Researcher: The target is an IraD/Gp25-like domain-containing protein.

Target sequence: MSFSLALENGDLVQRGSQLAVVQGRAKLEQDINLWLLERYGGDRFHLNMGSILQEFIGGIASPSARAEIHAEVFRVLQNYQALQLRRFRENPQNLSASELLVSVDEITTQMTYDTVRVTVKMRNGVNQSSTISVLQST

Starting binder: GDKPNGPYVFPYLIVIAILAGMAPYVTKKQIDELFDLLEKVILEGTLQEALDLVEELIEKYMKKKSKKEREELFEKAKNYLEKYFKQKANQ

A model of the two together, with the target as the first chain:
């Protein structure tokens, strides 16, 4: 049985589940949202968590900028799946099938001069689909 | 790895999803051994070899589960493995 506060008291972008235990699909959704919002390397206790999506705010919205954002989102998701693999190998009881990031179905980006919005469609280990949208702004 | 141009399936998470479905009746040592075995077949083998192995493991480790539960796990595993082997063939 996995657990618990996906955030070990990290910053909460959405507070709905900060109080309660999130599990399964809800835990996956909360974690991906957090990992895309948090600045990469900003939390000394979670060095692999986070993204550099903020670095694209104010840039020119071009095909190459969108490709870089896509690559960054994918890098974040790869880091997250590597965390899940490590936790499972440490203790198979650490994870349930419903919280696993098994596939990424789609990554889309929208840029304005002062925002970057990323939408990720993904599937867990029981074939449930989730869609996450994260907004970074000045 | 390389940035994908479309849907992307993480092969090691397929292994974990399969093993989580078998979960309560195996030891950690058994899980580690099964992980290594599944990983090898998925990375180096064929779709049919992977499906044969999954079926064998379900029969060996899920005897206490209902027939419906065993069939559901097999169908989920088959779905993920077909997607992965299609992805592998396209790379």
């Amino acid at each position: 049985m996995s657990f618990s506060l996906a955030l070990e008291n990290g910053d909460l972008v959405q507070r709905g589940s900060q109080l309660a235990v999130v599990q399964g699909r809800a835990k996956l959704e909360q974690d991906i949202n957090l990992w895309l919002l948090e600045r990469y390397g900003g939390d000394r206790f979670h060095l692999n968590m986070g993204s550099i999506l903020q670095e694209f705010i104010g840039g020119i919205a071009s095909p190459s900028a969108r490709a870089e954002i896509h690559a960054e989102v994918f890098r974040v998701l790869q880091n997250y799946q590597a965390l899940q693999l490590r936790r499972f190998r440490e203790n198979p009881q650490n994870l349930s099938a419903s919280e696993l990031l098994v596939s990424v179905d789609e990554i889309t980006t929208q840029m304005t001069y002062d925002t970057v919005r990323v939408t990720v469609k993904m599937r867990n280990g029981v074939n449930q689909s989730s869609t996450i949208s994260v907004l970074q702004s000045t | 790895g390389d940035k994908p141009n479309g849907p992307y399936v993480f092969p090691y998470l397929i292994v974990i999803a399969i093993l989580a479905g078998m979960a309560p009746y195996v030891t950690k040592k058994q899980i580690d051994e099964l992980f290594d075995l599944l990983e090898k077949v998925i990375l180096e083998g064929t779709l049919q070899e992977a499906l044969d192995l999954v079926e064998e493991l379900i029969e060996k480790y899920m005897k206490k589960k209902s027939k419906k539960e065993r069939e559901e796990l097999f169908e989920k595993a088959k779905n993920y493995l077909e997607k992965y082997f299609k992805q592998k063939a396209n790379q």

Modeller: All structures and binding changes here are computed predictions, unconfirmed by measurement.

Researcher: The first trial makes D2->P in the binder's opening loop and K83->M in helix 4. Is that an improvement or a regression?

Modeller: A predicted improvement, and it becomes the working design. K83 sits near the target's R123, so methionine, which just brushes target S103, may relieve charge repulsion. Position 2 has no steady contact either way, but neither substitution is tested alone.

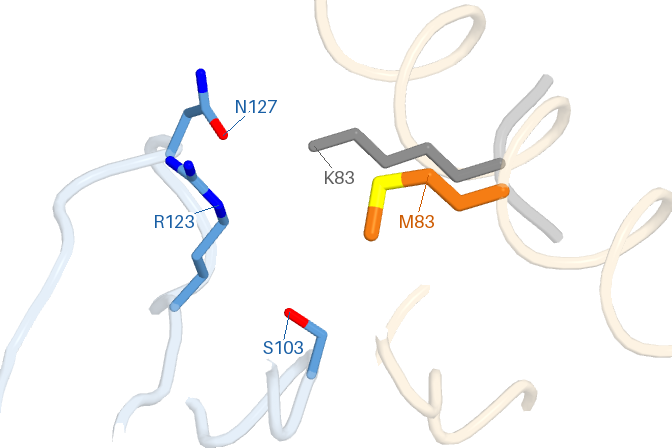
K83->M near target S103, R123 and N127, with the old side chain gray, the new one orange and target residues blue. Here and below, any dashes link polar atoms that lie close in one sampled model; the description keeps to bonds found in a majority of the models.

Researcher: How does I16->R, in helix 1, affect recognition of the target?

Modeller: Predicted recognition suffers badly, so I16 stays. Isoleucine rests against target L85, F88 and L100. The variant has no reliable pose, but a long, charged side chain probably suits that hydrophobic patch poorly.

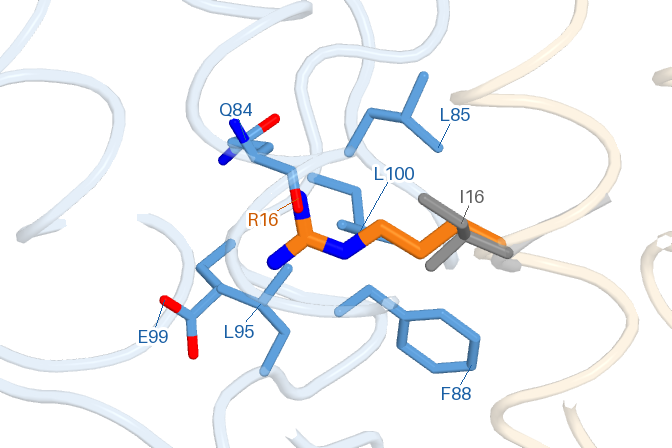
I16->R laid onto the earlier pose, near target L85, F88 and L100.

Researcher: Does binding survive Y12->W with L13->V, both in helix 1?

Modeller: No, it is predicted to weaken greatly, and both are dropped. Y12 lies against target L85, and L13 against target Q81, L101 and V102. The variant cannot be placed confidently, so contacts cannot tell us whether the larger ring or the shorter valine is responsible.

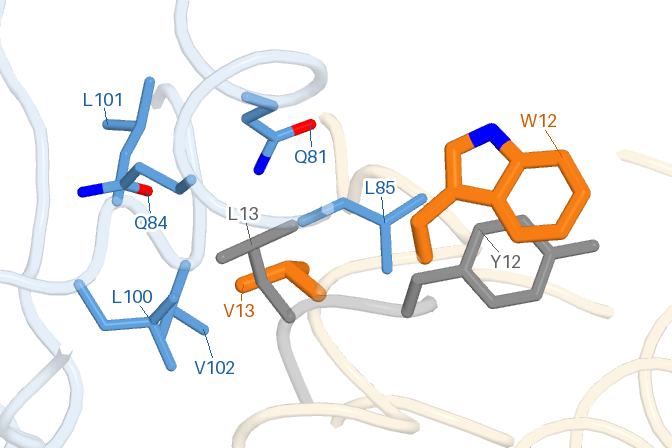
Y12->W and L13->V beside target Q81, L85, L101 and V102.

Researcher: Is I16->A a step forward or back?

Modeller: Forward, by prediction, and it joins the working design. Alanine keeps only F88 of isoleucine's target partners, while binder A23 gains a backbone hydrogen bond to target Q93 and binder K76 reaches target V126. A smaller side chain may let the helix settle closer.

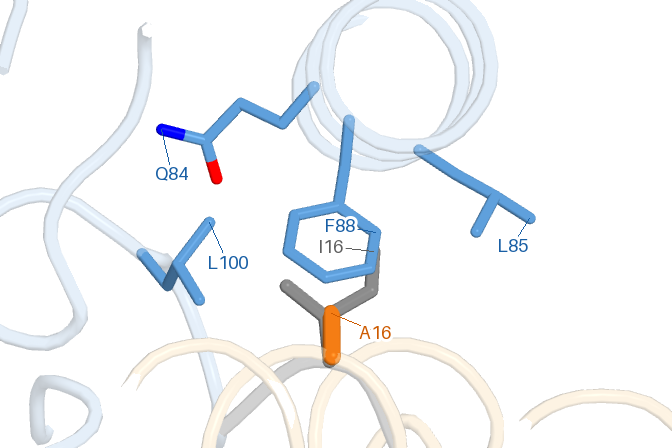
I16->A facing target L85, F88 and L100.

Researcher: What does Y8->F, in the binder's strand, do for recognition?

Modeller: Modelled recognition looks essentially the same, so Y8 stays. Both residues lean on target F74 and form a backbone hydrogen bond with target V104, suggesting the hydroxyl adds little.

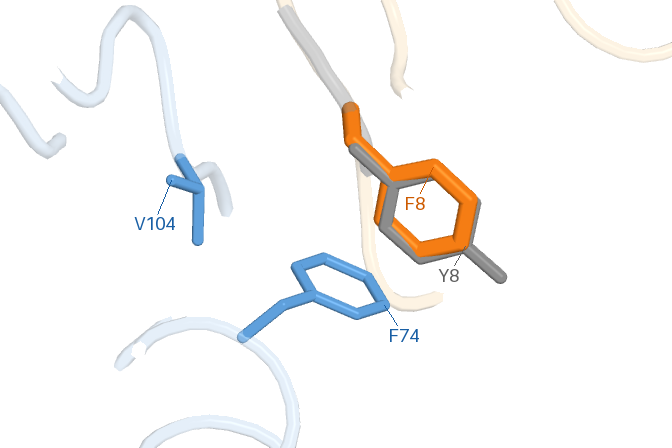
Y8->F beside target F74 and V104.

Researcher: Does binding hold up with F10->N, in the same strand?

Modeller: Yes, it is predicted to improve, and N10 is carried forward. Phenylalanine contacts target F74, Q78, Q81, L101 and V104. Asparagine retains only Q81 of these, but hydrogen bonds to it and preserves the backbone pairing with target V102. A well-placed polar bond apparently outweighs broader packing here.

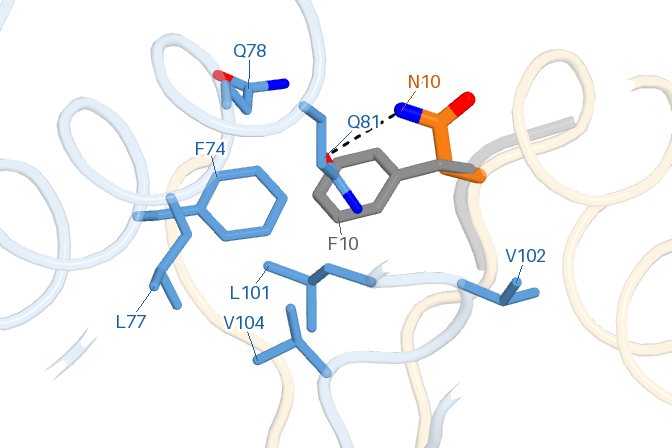
F10->N among target F74, Q78, Q81 and V102.

Researcher: Are L13->F and, in helix 2, D36->E an improvement or a regression?

Modeller: A large predicted regression, so neither is kept. L13 nestles among target Q81, L100, L101 and V102, while D36 forms a salt bridge with target R89. Glutamate preserves the charge, making crowding by phenylalanine the likelier cause, though there is no dependable pose to check.

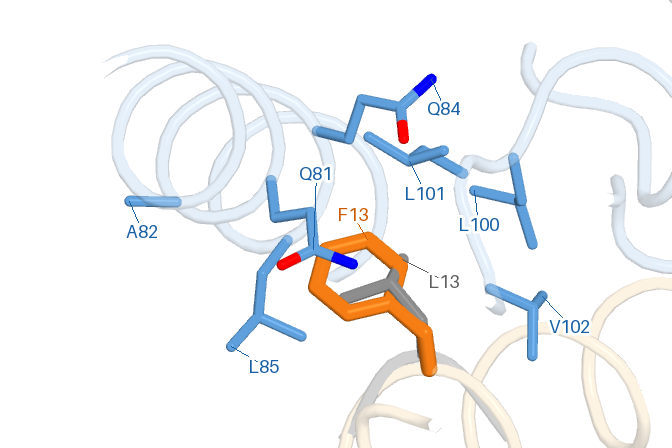
L13->F amid target Q81, L100, L101 and V102.

Researcher: How does recognition respond to K28->R with F35->L, both in helix 2?

Modeller: It is predicted to suffer, and the working design stands. Arginine keeps lysine's hydrogen bond to the target's R89 backbone and adds one to E90. Leucine keeps target F88 and R89 but loses L85. Binder I31 also leaves F88, and binder E39 replaces D32 in pairing with R89. Thinner hydrophobic packing may be the cost, but the substitutions are not separated.

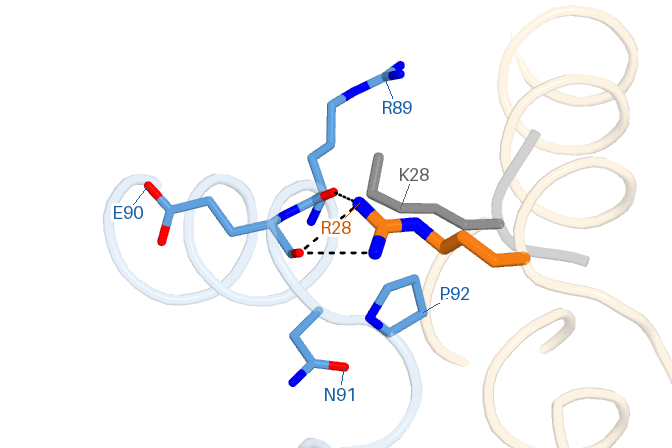
K28->R near target R89, E90 and P92.

Researcher: Does binding come through A16->W and M83->Y intact?

Modeller: No, predicted binding falls sharply, and both are discarded. A16 touches target F88, and M83 now lies along target R123. No trustworthy pose emerges. Tryptophan being too bulky would fit alanine's advantage over isoleucine and arginine, although tyrosine may contribute.

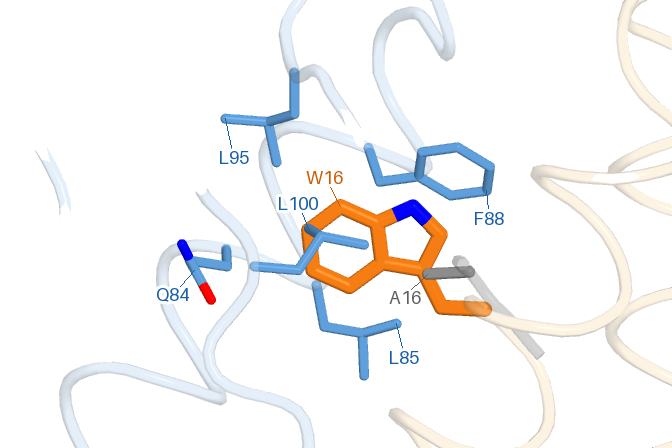
A16->W facing target L85, F88, L95 and L100.

Researcher: Is N10->L better or worse than the working design?

Modeller: Far worse in the prediction, so N10 stays. Leucine still touches target Q81 and keeps the backbone bond with target V102, but cannot hydrogen bond to Q81. Binder L13 also trades target L100 for L85. Since asparagine beats phenylalanine too, its polar bond probably matters.

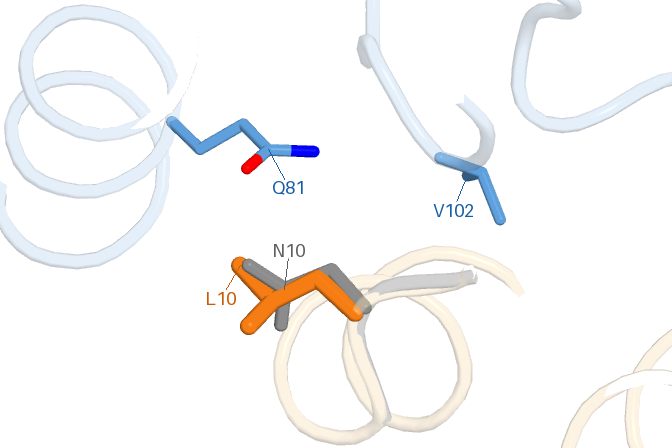
N10->L beside target Q81 and V102.

Researcher: What happens to recognition with F35->R plus Y80->D, in helix 4?

Modeller: Computed recognition is about the same, and neither is adopted. R35 loses target L85 and F88 and brings positive charge near target R89, which swaps its salt bridges with binder D32 and D36 for one with E39. D80 gives up tyrosine's contacts with target V102, N124, G125 and N127 but pairs with R123. The new salt bridges may compensate, though the contacts do not fully explain the tie.

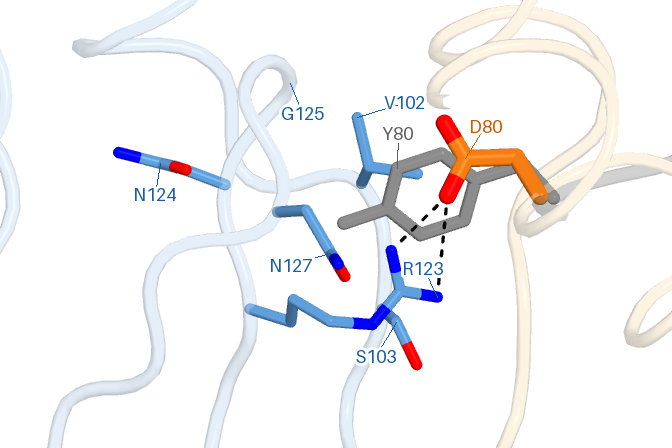
Y80->D near target V102, R123, N124 and N127.

Researcher: Does binding withstand P4->N, in the opening loop, together with Y12->D?

Modeller: Yes, it is predicted to hold level, leaving the working design unchanged. Either residue at position 4 only grazes target H70, and aspartate touches target L85 as tyrosine does. The ring at position 12 seems dispensable.

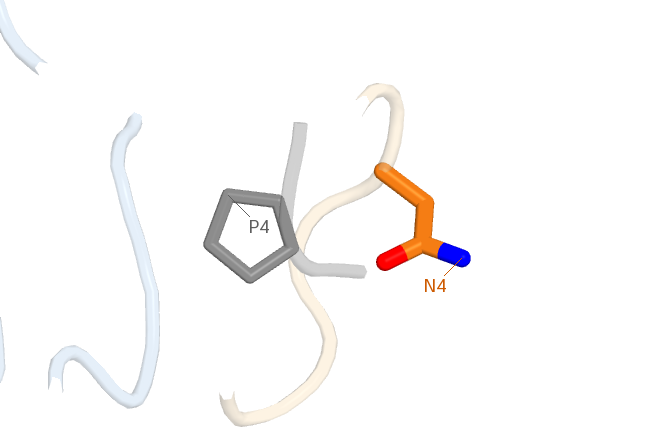
P4->N with the old binder laid onto the new pose and no target residue close enough to draw.

Researcher: Is Y80->T alone a gain or a loss?

Modeller: Neither; it is predicted to perform on par, and Y80 remains. Threonine loses the hydrogen bond to the target's N124 backbone and only skims V102 and G125. Binder P4 and L13 pick up target H70 and L85, respectively. Tyrosine's contacts appear less important than they look.

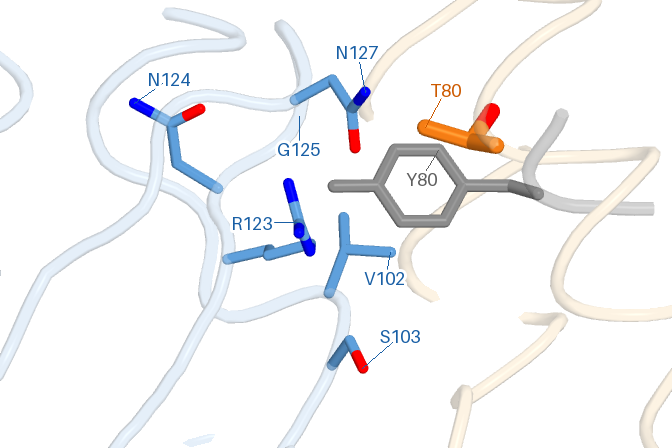
Y80->T near target V102, N124 and G125.

Researcher: How do A17->S in helix 1 and K76->I in helix 4 affect recognition?

Modeller: Predicted recognition improves, and both enter the working design. Serine touches target G125 just as alanine does. Isoleucine keeps lysine's contact with target V126 and adds N127, while binder V9 gains target V102 and binder Y80 loses G125. A branched hydrophobic side chain plausibly suits V126 better, but serine may share the credit.

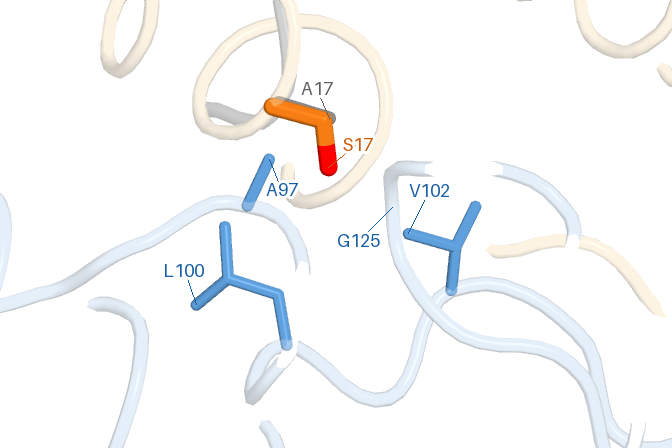
A17->S among target A97, L100, V102 and G125.

Researcher: Does binding survive M83->L?

Modeller: Yes, intact but no better in the prediction, so M83 stays. Leucine makes only faint contact with target R123, where methionine rests against it, and binder Y80 gains that contact. Both are uncharged, which may be what matters here.

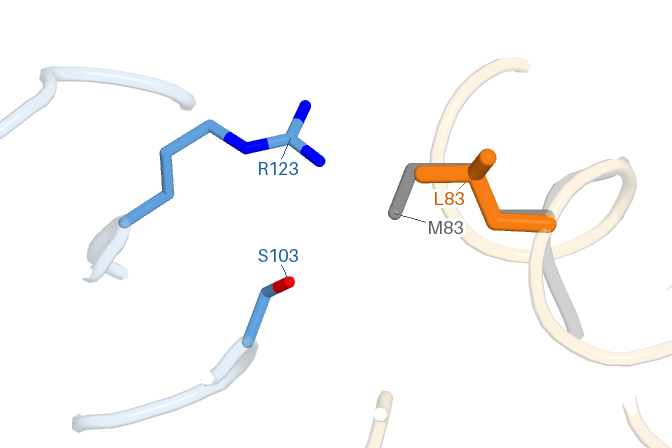
M83->L beside target S103 and R123.

Researcher: Is A23->V, in helix 1, an improvement or a regression?

Modeller: Neither; predicted binding is comparable, and A23 is retained. Both touch target P92. Valine replaces the backbone hydrogen bond to target Q93 with packing, and binder L13 loses target L101, apparently an even trade.

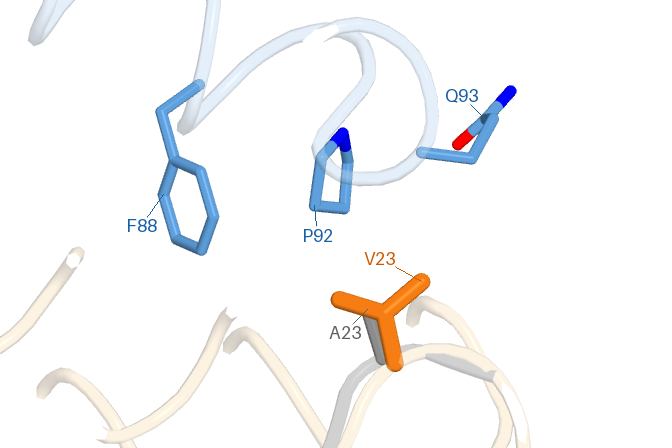
A23->V near target F88, P92 and Q93.

Researcher: What is the effect of N79->E, in helix 4, on recognition?

Modeller: Essentially none is predicted, so N79 stays. Glutamate keeps the hydrogen bond to target N127 and adds a salt bridge with target R123. Surface charge pairs often yield little because water competes for them, which may apply here.

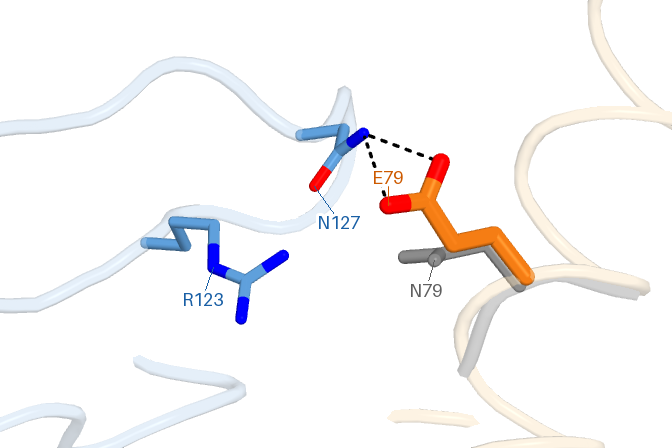
N79->E beside target R123 and N127.

Researcher: Does binding stay intact with K3->M in the loop and V9->T in the strand?

Modeller: Yes, it is expected to be much the same, and neither is kept. Methionine settles against target H70, which lysine hardly reaches, while threonine loosens valine's contact with target V102 and brushes S103. The effects may be small or may cancel.

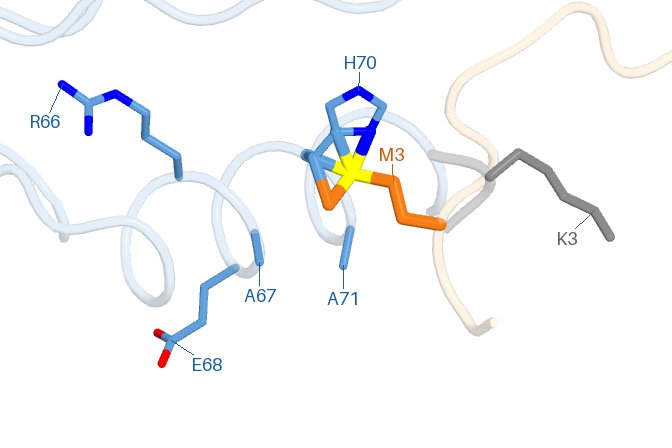
K3->M near target A67, H70 and A71.

Researcher: Which design comes out best overall?

Modeller: The one carrying D2->P, N at position 10 from F10->N, I16->A, A17->S, K76->I and K83->M. It is predicted to bind far better than the start, with a confidently modelled interface.

Its sequence: GPKPNGPYVNPYLIVASILAGMAPYVTKKQIDELFDLLEKVILEGTLQEALDLVEELIEKYMKKKSKKEREELFEIAKNYLEMYFKQKANQ

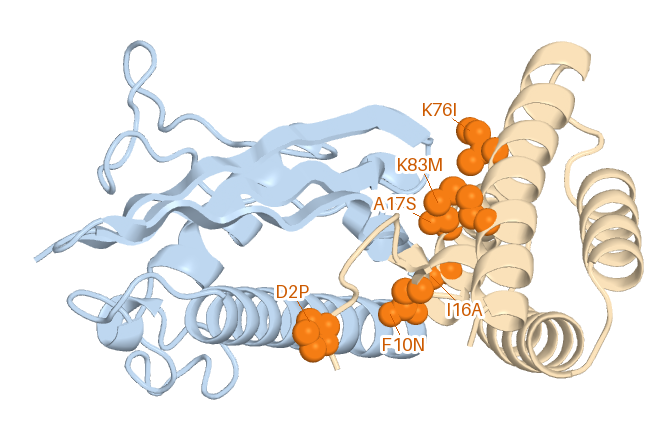
The final complex, with the target pale blue, the binder pale orange and side chains that differ from the start as orange spheres.

Researcher: What does this target want from a binder?

Modeller: The predictions favor a strand whose positions 8 and 10 pair with the target's V104 and V102 backbone, with asparagine at 10 bonding to target Q81. They also favor a small residue at 16, facing target F88. Those two side-chain preferences rest on single substitutions.

Paired substitutions more tentatively support leucine at 13 against target L100 to V102, isoleucine at 76 against target V126, and an uncharged residue at 83 near target R123. Binder F35, D32 and D36 surround target R89, though that arrangement can shift without predicted loss, and positions 12, 23, 79 and 80 tolerate some change. The predictions argue against hydrophobic replacements at 10, large or positively charged side chains at 16 and, less certainly, resizing L13.